# Mutations in a minibinder against a family 113 glycoside hydrolase

The target is a glycoside hydrolase of family 113 from Lachnospiraceae, possibly a single domain of it.

Target sequence: MEYHGLVSYNTDKYQEEHVSWWDCVDVISSSGYYPIDQWEQELDRIEKTVLKYRKLFFFAEAGCMSRKGSGMIPNNRELQGELRLEEQCEWYRAMFEACKKRPWLCFMGVGTKAAFCFRGMEGRQL

Starting binder sequence: QKRLSKKKQTILFDVMVEFMKSDAFQEYMASGGKDKKDLRKAKKALADTLKKLAGLSDDEVKQILAQIDKLAGGDISDFSIFLAIHNFLANN

The two are predicted to dock like this:
Amino acid sequence: MEYHGLVSYNTDKYQEEHVSWWDCVDVISSSGYYPIDQWEQELDRIEKTVLKYRKLFFFAEAGCMSRKGSGMIPNNRELQGELRLEEQCEWYRAMFEACKKRPWLCFMGVGTKAAFCFRGMEGRQL
Amino acid sequence: QKRLSKKKQTILFDVMVEFMKSDAFQEYMASGGKDKKDLRKAKKALADTLKKLAGLSDDEVKQILAQIDKLAGGDISDFSIFLAIHNFLANN
């Protein structure tokens, strides 16, 4: 993906350290569909890759569906049951609180706007 | 668009990380991003960071800040800052 002449590649969740060619991109990116209670752990893991390559990082995809249990498997669109908008909101709050602690994690301005939208709708996109 | 040398990439990374964790930037973001006093303090902190970590002159810093203003309509954002510094380093 290119933006204003910049190049990024979006890998899947958990895969950031397995990509061997981050030197070929301007910004590292992945999908942020982590269980609500694992944000700090997974950001610690991603940070190792960020520091190895000295490149900024952003989540090109992130979000949480609005069903009971979605906070533990946020991108499962087939999860059924009652709506639990409070759980969806808490998922976004947990993501934002963890991400704002990481100065190498950038471009949350766009993601923050998308996250507010997802609080009131089906959450998946940035 | 050309990728930065390893040295320039490290400078860009170090400037962004240092500025993003600075009190001035954090206070500006916490205020909702519209307070002119907080905005001036954040721009001052960015300028100081560019001079300290990238060794840029006052004129070079003014050039980068002007590009940020153009990209962000007089405001700042992490993306406008990143892009302005990246493009400056790529062309200089």
């Amino acid at each position: 993906m290119e933006y204003h002449g910049l190049v990024s590649y979006n890998t899947d969740k958990y895969q950031e350290e397995h990509v061997s060619w981050w030197d070929c991109v301007d910004v590292i990116s992945s999908s942020g569909y982590y269980p609500i209670d694992q944000w700090e752990q997974e950001l610690d893991r991603i940070e190792k890759t960020v520091l190895k390559y000295r490149k900024l990082f952003f989540f090109a995809e992130a979000g949480c569906m609005s069903r009971k249990g979605s906070g533990m498997i946020p991108n499962n669109r087939e999860l059924q049951g009652e709506l639990r908008l409070e759980e969806q909101c808490e998922w976004y709050r947990a993501m934002f609180e963890a991400c704002k602690k990481r100065p190498w994690l950038c471009f949350m301005g766009v993601g923050t706007k998308a996250a507010f939208c997802f609080r009131g709708m089906e959450g998946r996109q940035l | 668009q050309k990728r930065l040398s390893k040295k320039k990439q490290t400078i860009l990374f170090d400037v962004m990380v240092e500025f993003m964790k600075s009190d001035a930037f954090q206070e500006y973001m916490a205020s909702g991003g519209k307070d002119k006093k907080d905005l001036r303090k954040a721009k001052k902190a960015l300028a100081d960071t560019l001079k300290k970590l990238a060794g840029l002159s006052d004129d070079e810093v003014k050039q980068i800040l002007a590009q940020i203003d153009k990209l962000a309509g007089g405001d700042i954002s992490d993306f406008s800052i990143f892009l302005a510094i990246h493009n400056f380093l790529a062309n200089n």

All structures and binding effects described here are computed, and none has been measured.

1. In the Arg3Lys + Met16Ile mutant, the binder's predicted hold on the target is much weaker. Arg3, in a loop, packs against target Cys24 and hydrogen bonds to its backbone; lysine instead forms a salt bridge with target Asp26. Ile16, in the first helix, keeps methionine's contact with target Leu56. The binder shifts, and either mutation could be responsible.

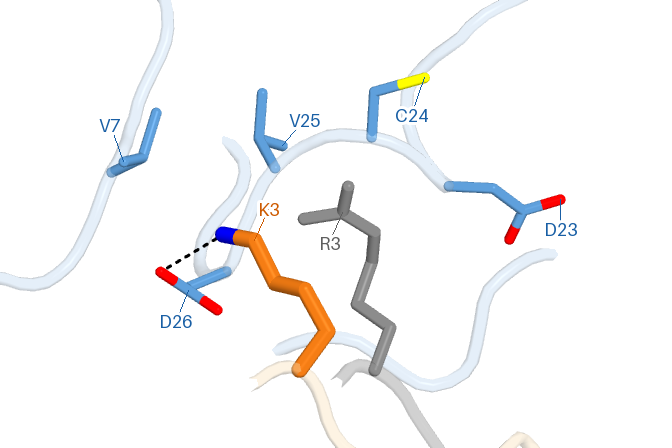
Arg3Lys near target Cys24 and Asp26, with the old side chain gray, the new one orange and target residues blue. These views use one predicted model apiece and draw its polar contacts as dashes; some don't hold up in repeat predictions, and the text doesn't count them.

2. Within the binder, Thr10Ile + Met20Gly sharply decreases predicted affinity. Position 10 only grazes target Arg54 with either side chain. Met20 rests on target Pro103, which glycine scarcely reaches. Lost packing is a plausible cause, and glycine may also destabilize the first helix.

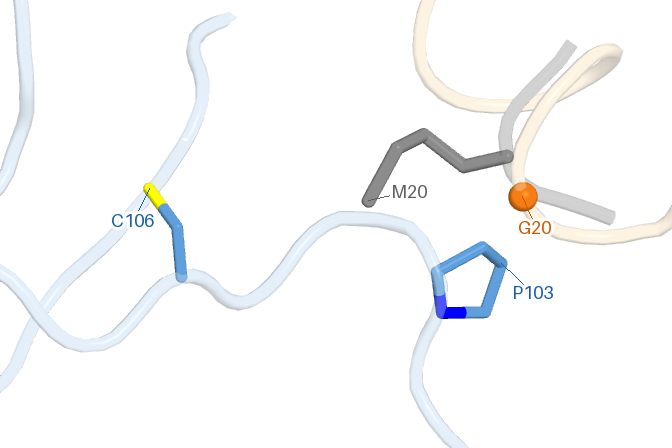
Met20Gly beside target Pro103 and Cys106.

3. It would seem that Gln1Leu + Phe13Arg leaves predicted affinity far lower. Gln1 only brushes the target, but Phe13 sits among target Val50, Leu51, Arg54, Lys55, Leu56 and Trp104. The mutant cannot be placed reliably. Arginine probably suits this site poorly, bringing positive charge among nonpolar and basic side chains.

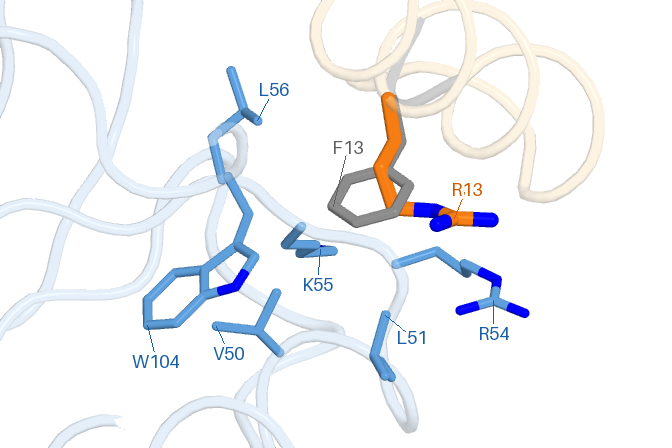
Phe13Arg, laid onto the earlier pose, among target Val50, Leu56 and Trp104.

4. Thr10Tyr + Phe13Gln is predicted to be strongly unfavorable for binding. No dependable bound arrangement emerges. Glutamine is uncharged, but it probably cannot replace the nonpolar surface of the Phe13 ring. The bulky tyrosine, at a position that hardly met the target, may contribute.

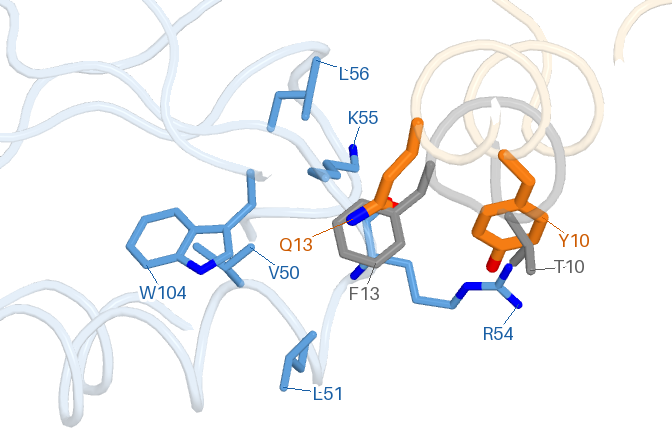
Phe13Gln and Thr10Tyr near target Arg54, Leu56 and Trp104.

5. In the Met20Arg + Ala66Asp mutant, the modelled hold on the target is stronger. Arg20 keeps the packing on target Pro103, adds Cys106, and hydrogen bonds to the backbone of Pro103 and Leu105. Its long stem and hydrogen-donating tip suit an exposed loop. Position 66 makes no lasting target contact, so arginine is the likelier cause. Both mutations are carried forward in the best design so far.

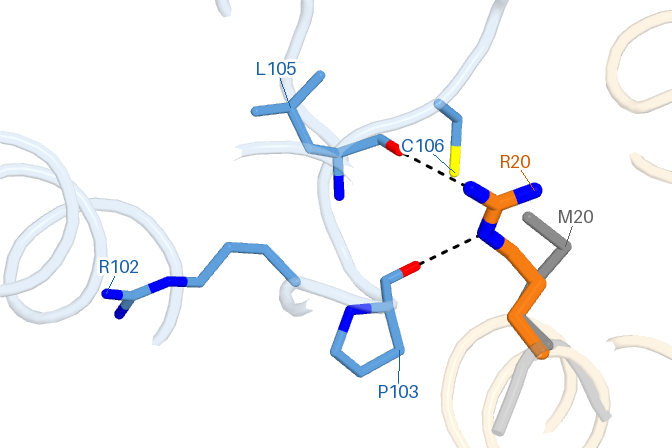
Met20Arg beside target Pro103, Leu105 and Cys106.

6. The Arg3Asn + Gln9Asn + Leu83Asn change decreases the binder's predicted affinity. Asn3 loses arginine's hydrogen bond to target Cys24 and its salt bridge, present in the best design so far, with target Asp26. Asn9 still bonds to the backbone of target Arg54 but leaves Lys55, while Asn83 gives up leucine's packing on target Leu6. The binder shifts, and new contacts with target Asp26 apparently fail to compensate.

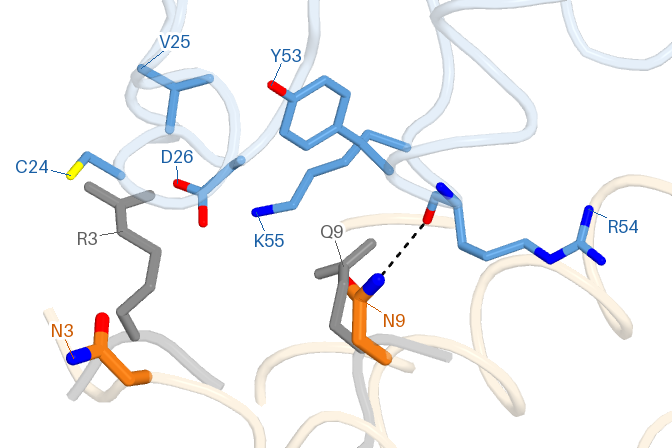
Gln9Asn and Arg3Asn near target Cys24, Asp26, Arg54 and Lys55.

7. It would seem that Gln9Asn + Phe13Trp + Asp78Asn leaves computed affinity far lower. The model finds no convincing placement. Tryptophan is aromatic but may be too large for the Phe13 site. The mutations also disturb Gln9 and Asp78, which hydrogen bond to the backbone of target Arg54 and Phe107 respectively, so the cause remains uncertain.

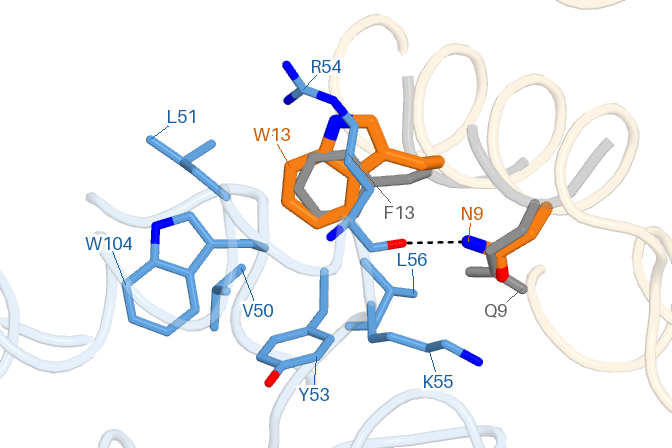
Phe13Trp and Gln9Asn near target Arg54, Lys55, Leu56 and Trp104.

8. Gln9Lys + Val17Ile + Phe82Gln is unfavorable for predicted binding. Lys9 replaces a backbone hydrogen bond with a positive charge near target Lys55. Ile17 retains valine's contacts with target Pro103 and Trp104. Phe82, in the fifth helix, covers target Leu6, Val27, Leu56 and Phe107; glutamine keeps only Leu6 and bonds to the Asp26 backbone. Repulsion and lost packing may both matter as the binder shifts.

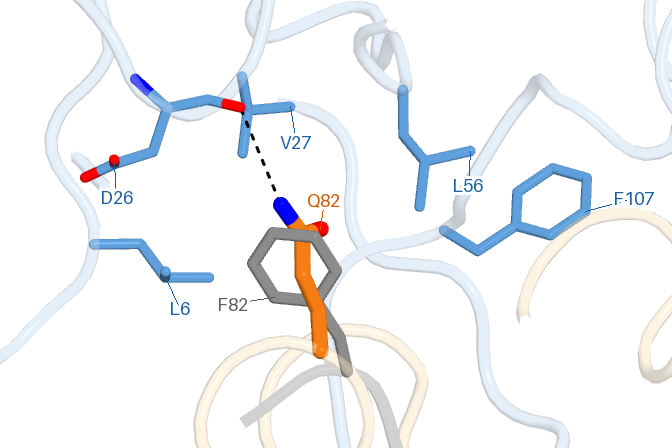
Phe82Gln among target Leu6, Asp26, Val27, Leu56 and Phe107.

9. In the Thr10Asp + Phe79Met mutant, the binder's expected hold is weaker. Asp10 forms a salt bridge with target Arg54, as does binder Asp14. Phe79 packs on target Tyr3, and methionine adds His4 and Met108. These gains do not explain the decline, though binder Phe82 does lose target Phe107.

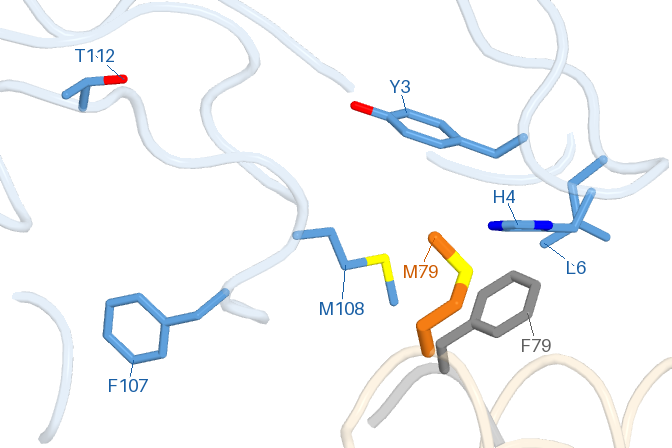
Phe79Met near target Tyr3, His4 and Met108.

10. Within the binder, Val17Leu + Phe82Tyr greatly decreases predicted affinity. Leu17 keeps target Pro103 and Trp104. Tyr82 retains most of phenylalanine's packing and bonds to the backbone of target Asp26, but both it and binder Asp78 lose packing on target Phe107. Accommodating the hydroxyl may drive the accompanying shift, although leucine's different shape could also contribute.

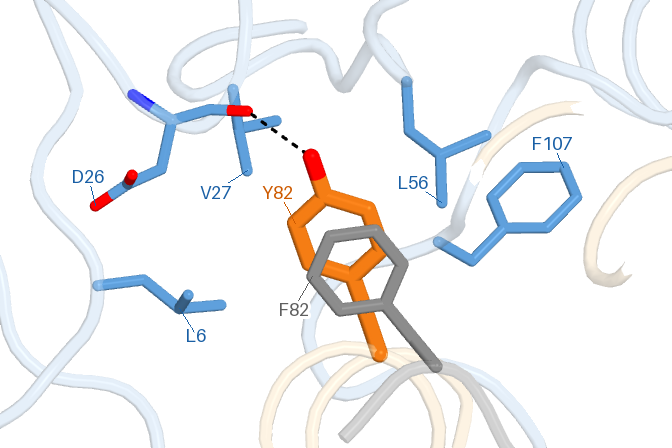
Phe82Tyr near target Leu6, Asp26, Leu56 and Phe107.

11. It would seem that Arg20Lys + Lys21Gln + Phe79Met leaves modelled affinity lower. Lys20 keeps the hydrogen bond to target Leu105 but loses the bond to Pro103 and the packing on Cys106. Gln21 rests on target Pro103 as lysine did, and Met79 adds target Met108. The binder shifts, and its Asp78 and Phe82 stop packing on target Phe107, another possible cost.

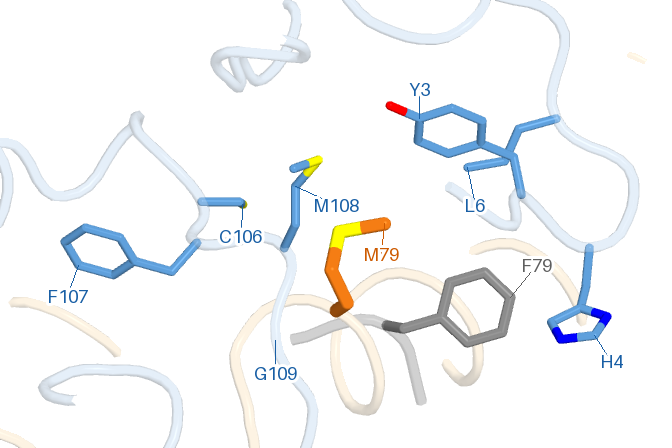
Phe79Met near target Tyr3, Phe107 and Met108.

12. Ala30Asp + Phe79Met is predicted to be unfavorable for binding. Position 30, in the second helix, has no stable target contact either way. Met79 again adds target His4 and Met108, while binder Asp78 and Phe82 lose their packing on target Phe107. Methionine seems to fit poorly in this setting, though Asp30 could act through the fold.

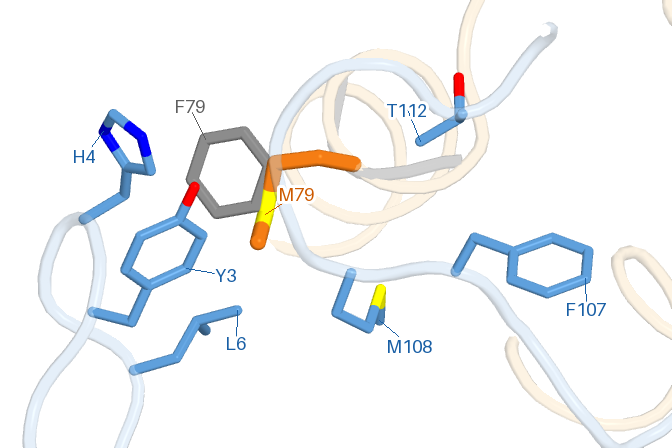
Phe79Met beside target His4, Phe107 and Met108.

13. In the Gln9Arg + Val17Ala mutant, the predicted hold is much weaker. The bound position is unresolved. Arginine would put positive charge near target Arg54 and Lys55, and alanine would offer less surface than valine to target Pro103 and Trp104. Either could loosen the first helix's grip.

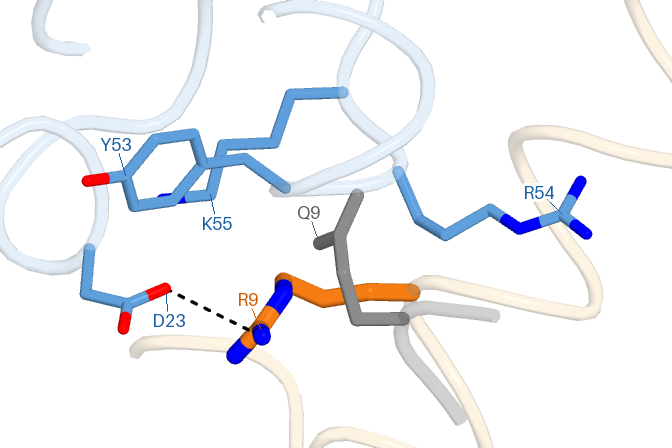
Gln9Arg near target Tyr53, Arg54 and Lys55.

14. The Gln9Phe + Phe79Ile + Phe82Met change sharply decreases the binder's computed affinity. Phe9 packs on target Asp26 and Lys55 but lacks glutamine's backbone hydrogen bond. Ile79 adds target His4 and Met108. Met82 keeps target Leu56 but trades Leu6, Val27 and Phe107 for Cys106 and Met108. The binder shifts and its Asp78 loses packing on target Phe107, so no single cause stands out.

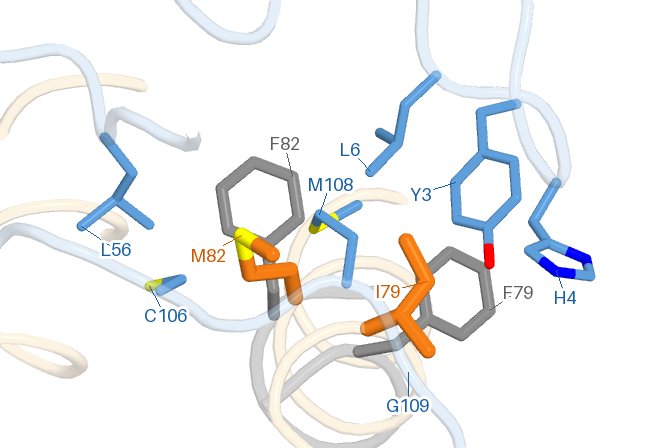
Phe82Met and Phe79Ile near target Tyr3, Leu56, Cys106 and Met108.

15. It would seem that Arg20Lys + Phe79His leaves predicted affinity lower. Lys20 again makes only part of arginine's contacts, suggesting that the broader guanidinium group fits this target loop better. The more polar His79 exchanges target Tyr3 for Met108, and in the shifted complex binder Asp78 and Phe82 no longer pack on target Phe107.

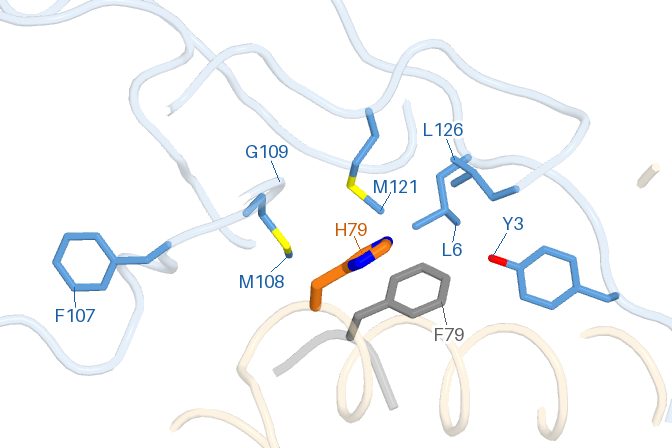
Phe79His near target Tyr3, Phe107 and Met108.

16. Arg3Thr + Phe13Arg + Asp78Ala is strongly unfavorable in the prediction. No trustworthy complex is obtained. The mutations remove the side chains that engage target Cys24 and Asp26, the site around Trp104, and Cys106 and Phe107, respectively. Arginine at position 13 is again suspect, but its effect is not isolated.

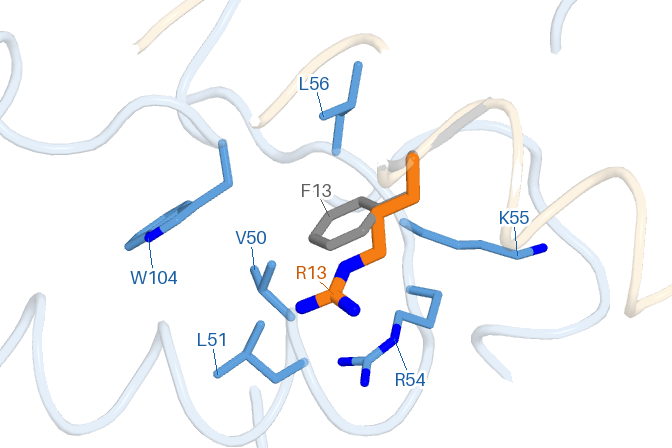
Phe13Arg, laid onto the earlier pose, among target Arg54, Leu56 and Trp104.

17. In the Met16Phe + Lys21Asn mutant, the modelled hold is much weaker. Phe16 keeps target Leu56 and adds Cys106, while Asn21 stays on target Pro103. However, binder Arg20 loses target Cys106 and binder Phe82 loses target Phe107. The rigid ring may crowd its neighbours, and asparagine may weaken the helix.

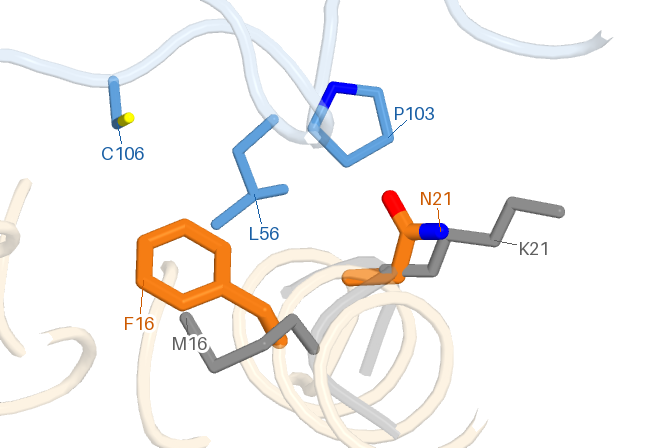
Met16Phe and Lys21Asn near target Leu56, Pro103 and Cys106.

18. Within the binder, Ser77Val + Phe79Met + Phe82Val increases predicted affinity. Loop residue Ser77 has no persistent target contact, whereas valine packs on target Met108 and Gly109. The binder shifts, and Met79 leaves target Tyr3 for Val27, Phe58, Cys106 and Met108, forming a backbone-to-backbone hydrogen bond with Phe107. Val82 keeps only target Leu6 and Leu56. The smaller residue may free room that methionine lacked beside Phe82, though Val77 could share the credit. All three mutations are carried forward.

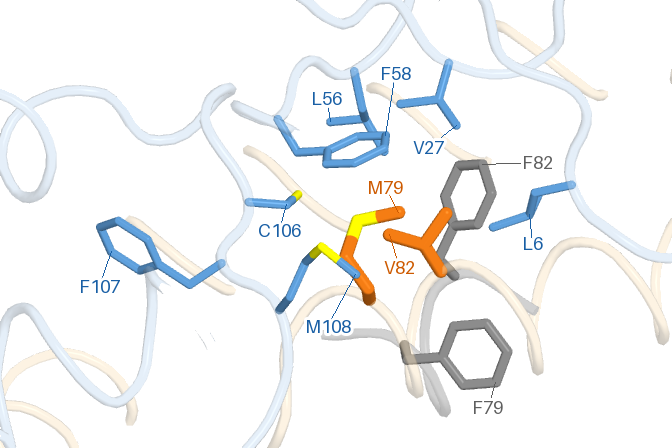
Phe79Met and Phe82Val among target Leu6, Val27, Leu56, Phe58 and Met108.

19. It would seem that Gln1Pro + Lys2Pro + Thr10Asp leaves predicted affinity about where it was. The first two binder residues contribute little contact before or after. Asp10 gains a salt bridge with target Arg54, perhaps offset as binder Val82 loses target Leu6 and binder His86 and Asn87 lose target His4. The mutations are not retained.

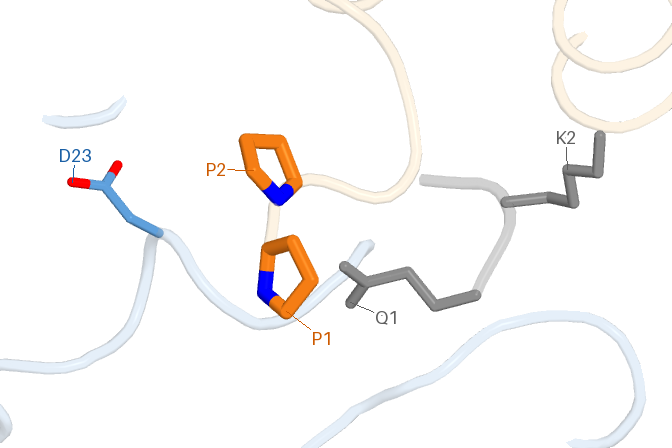
Gln1Pro and Lys2Pro near target Asp23, with the old binder laid onto the new pose.

The best design overall is mutant 18, which carries Met20Arg + Ala66Asp + Ser77Val + Phe79Met + Phe82Val. Its interface is modelled with confidence, and its predicted binding is far better than that of the starting design.

Final binder sequence: QKRLSKKKQTILFDVMVEFRKSDAFQEYMASGGKDKKDLRKAKKALADTLKKLAGLSDDEVKQILDQIDKLAGGDIVDMSIVLAIHNFLANN

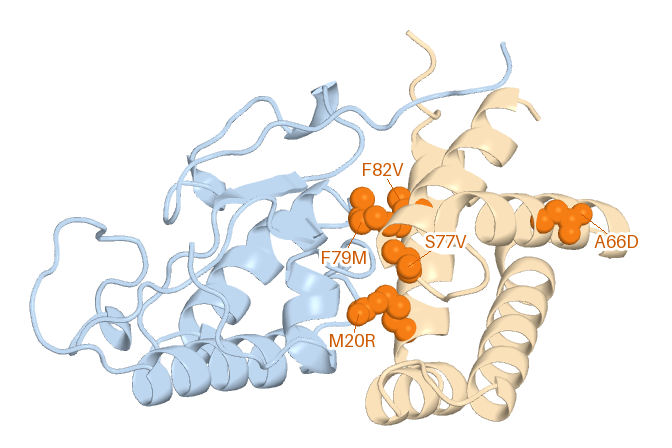
The final complex, with the target pale blue, the binder pale orange and side chains that differ from the start as orange spheres.

The predictions favor an interface carried mainly by the binder's first and fifth helices. On the first, they favor Phe13 in the site lined by target Val50, Leu56 and Trp104, supported by the nonpolar Met16 and Val17. Position 20 suits arginine, which hydrogen bonds to the target backbone at Arg102, Pro103 and Leu105. Neutral, polar Gln9 and acidic Asp14 complement the target's basic edge around Arg54 and Lys55, while Arg3 holds target Cys24.

In and just before the fifth helix, they favor Val77, Met79 and Val82 as a set, with flexible methionine reaching target Val27 and Phe58 beside a small nonpolar neighbour. Asp78 engages target Phe107, and Leu83 covers target Leu6.

Although mutations were always tested in combination, the predictions argue against replacing Phe13, placing positive charge at position 9, changing Met16 to a branched or aromatic residue, substituting glycine or lysine at position 20, putting a polar group at position 82, or introducing Met79 while Phe82 remains. An added salt bridge at position 10 comes with no predicted gain.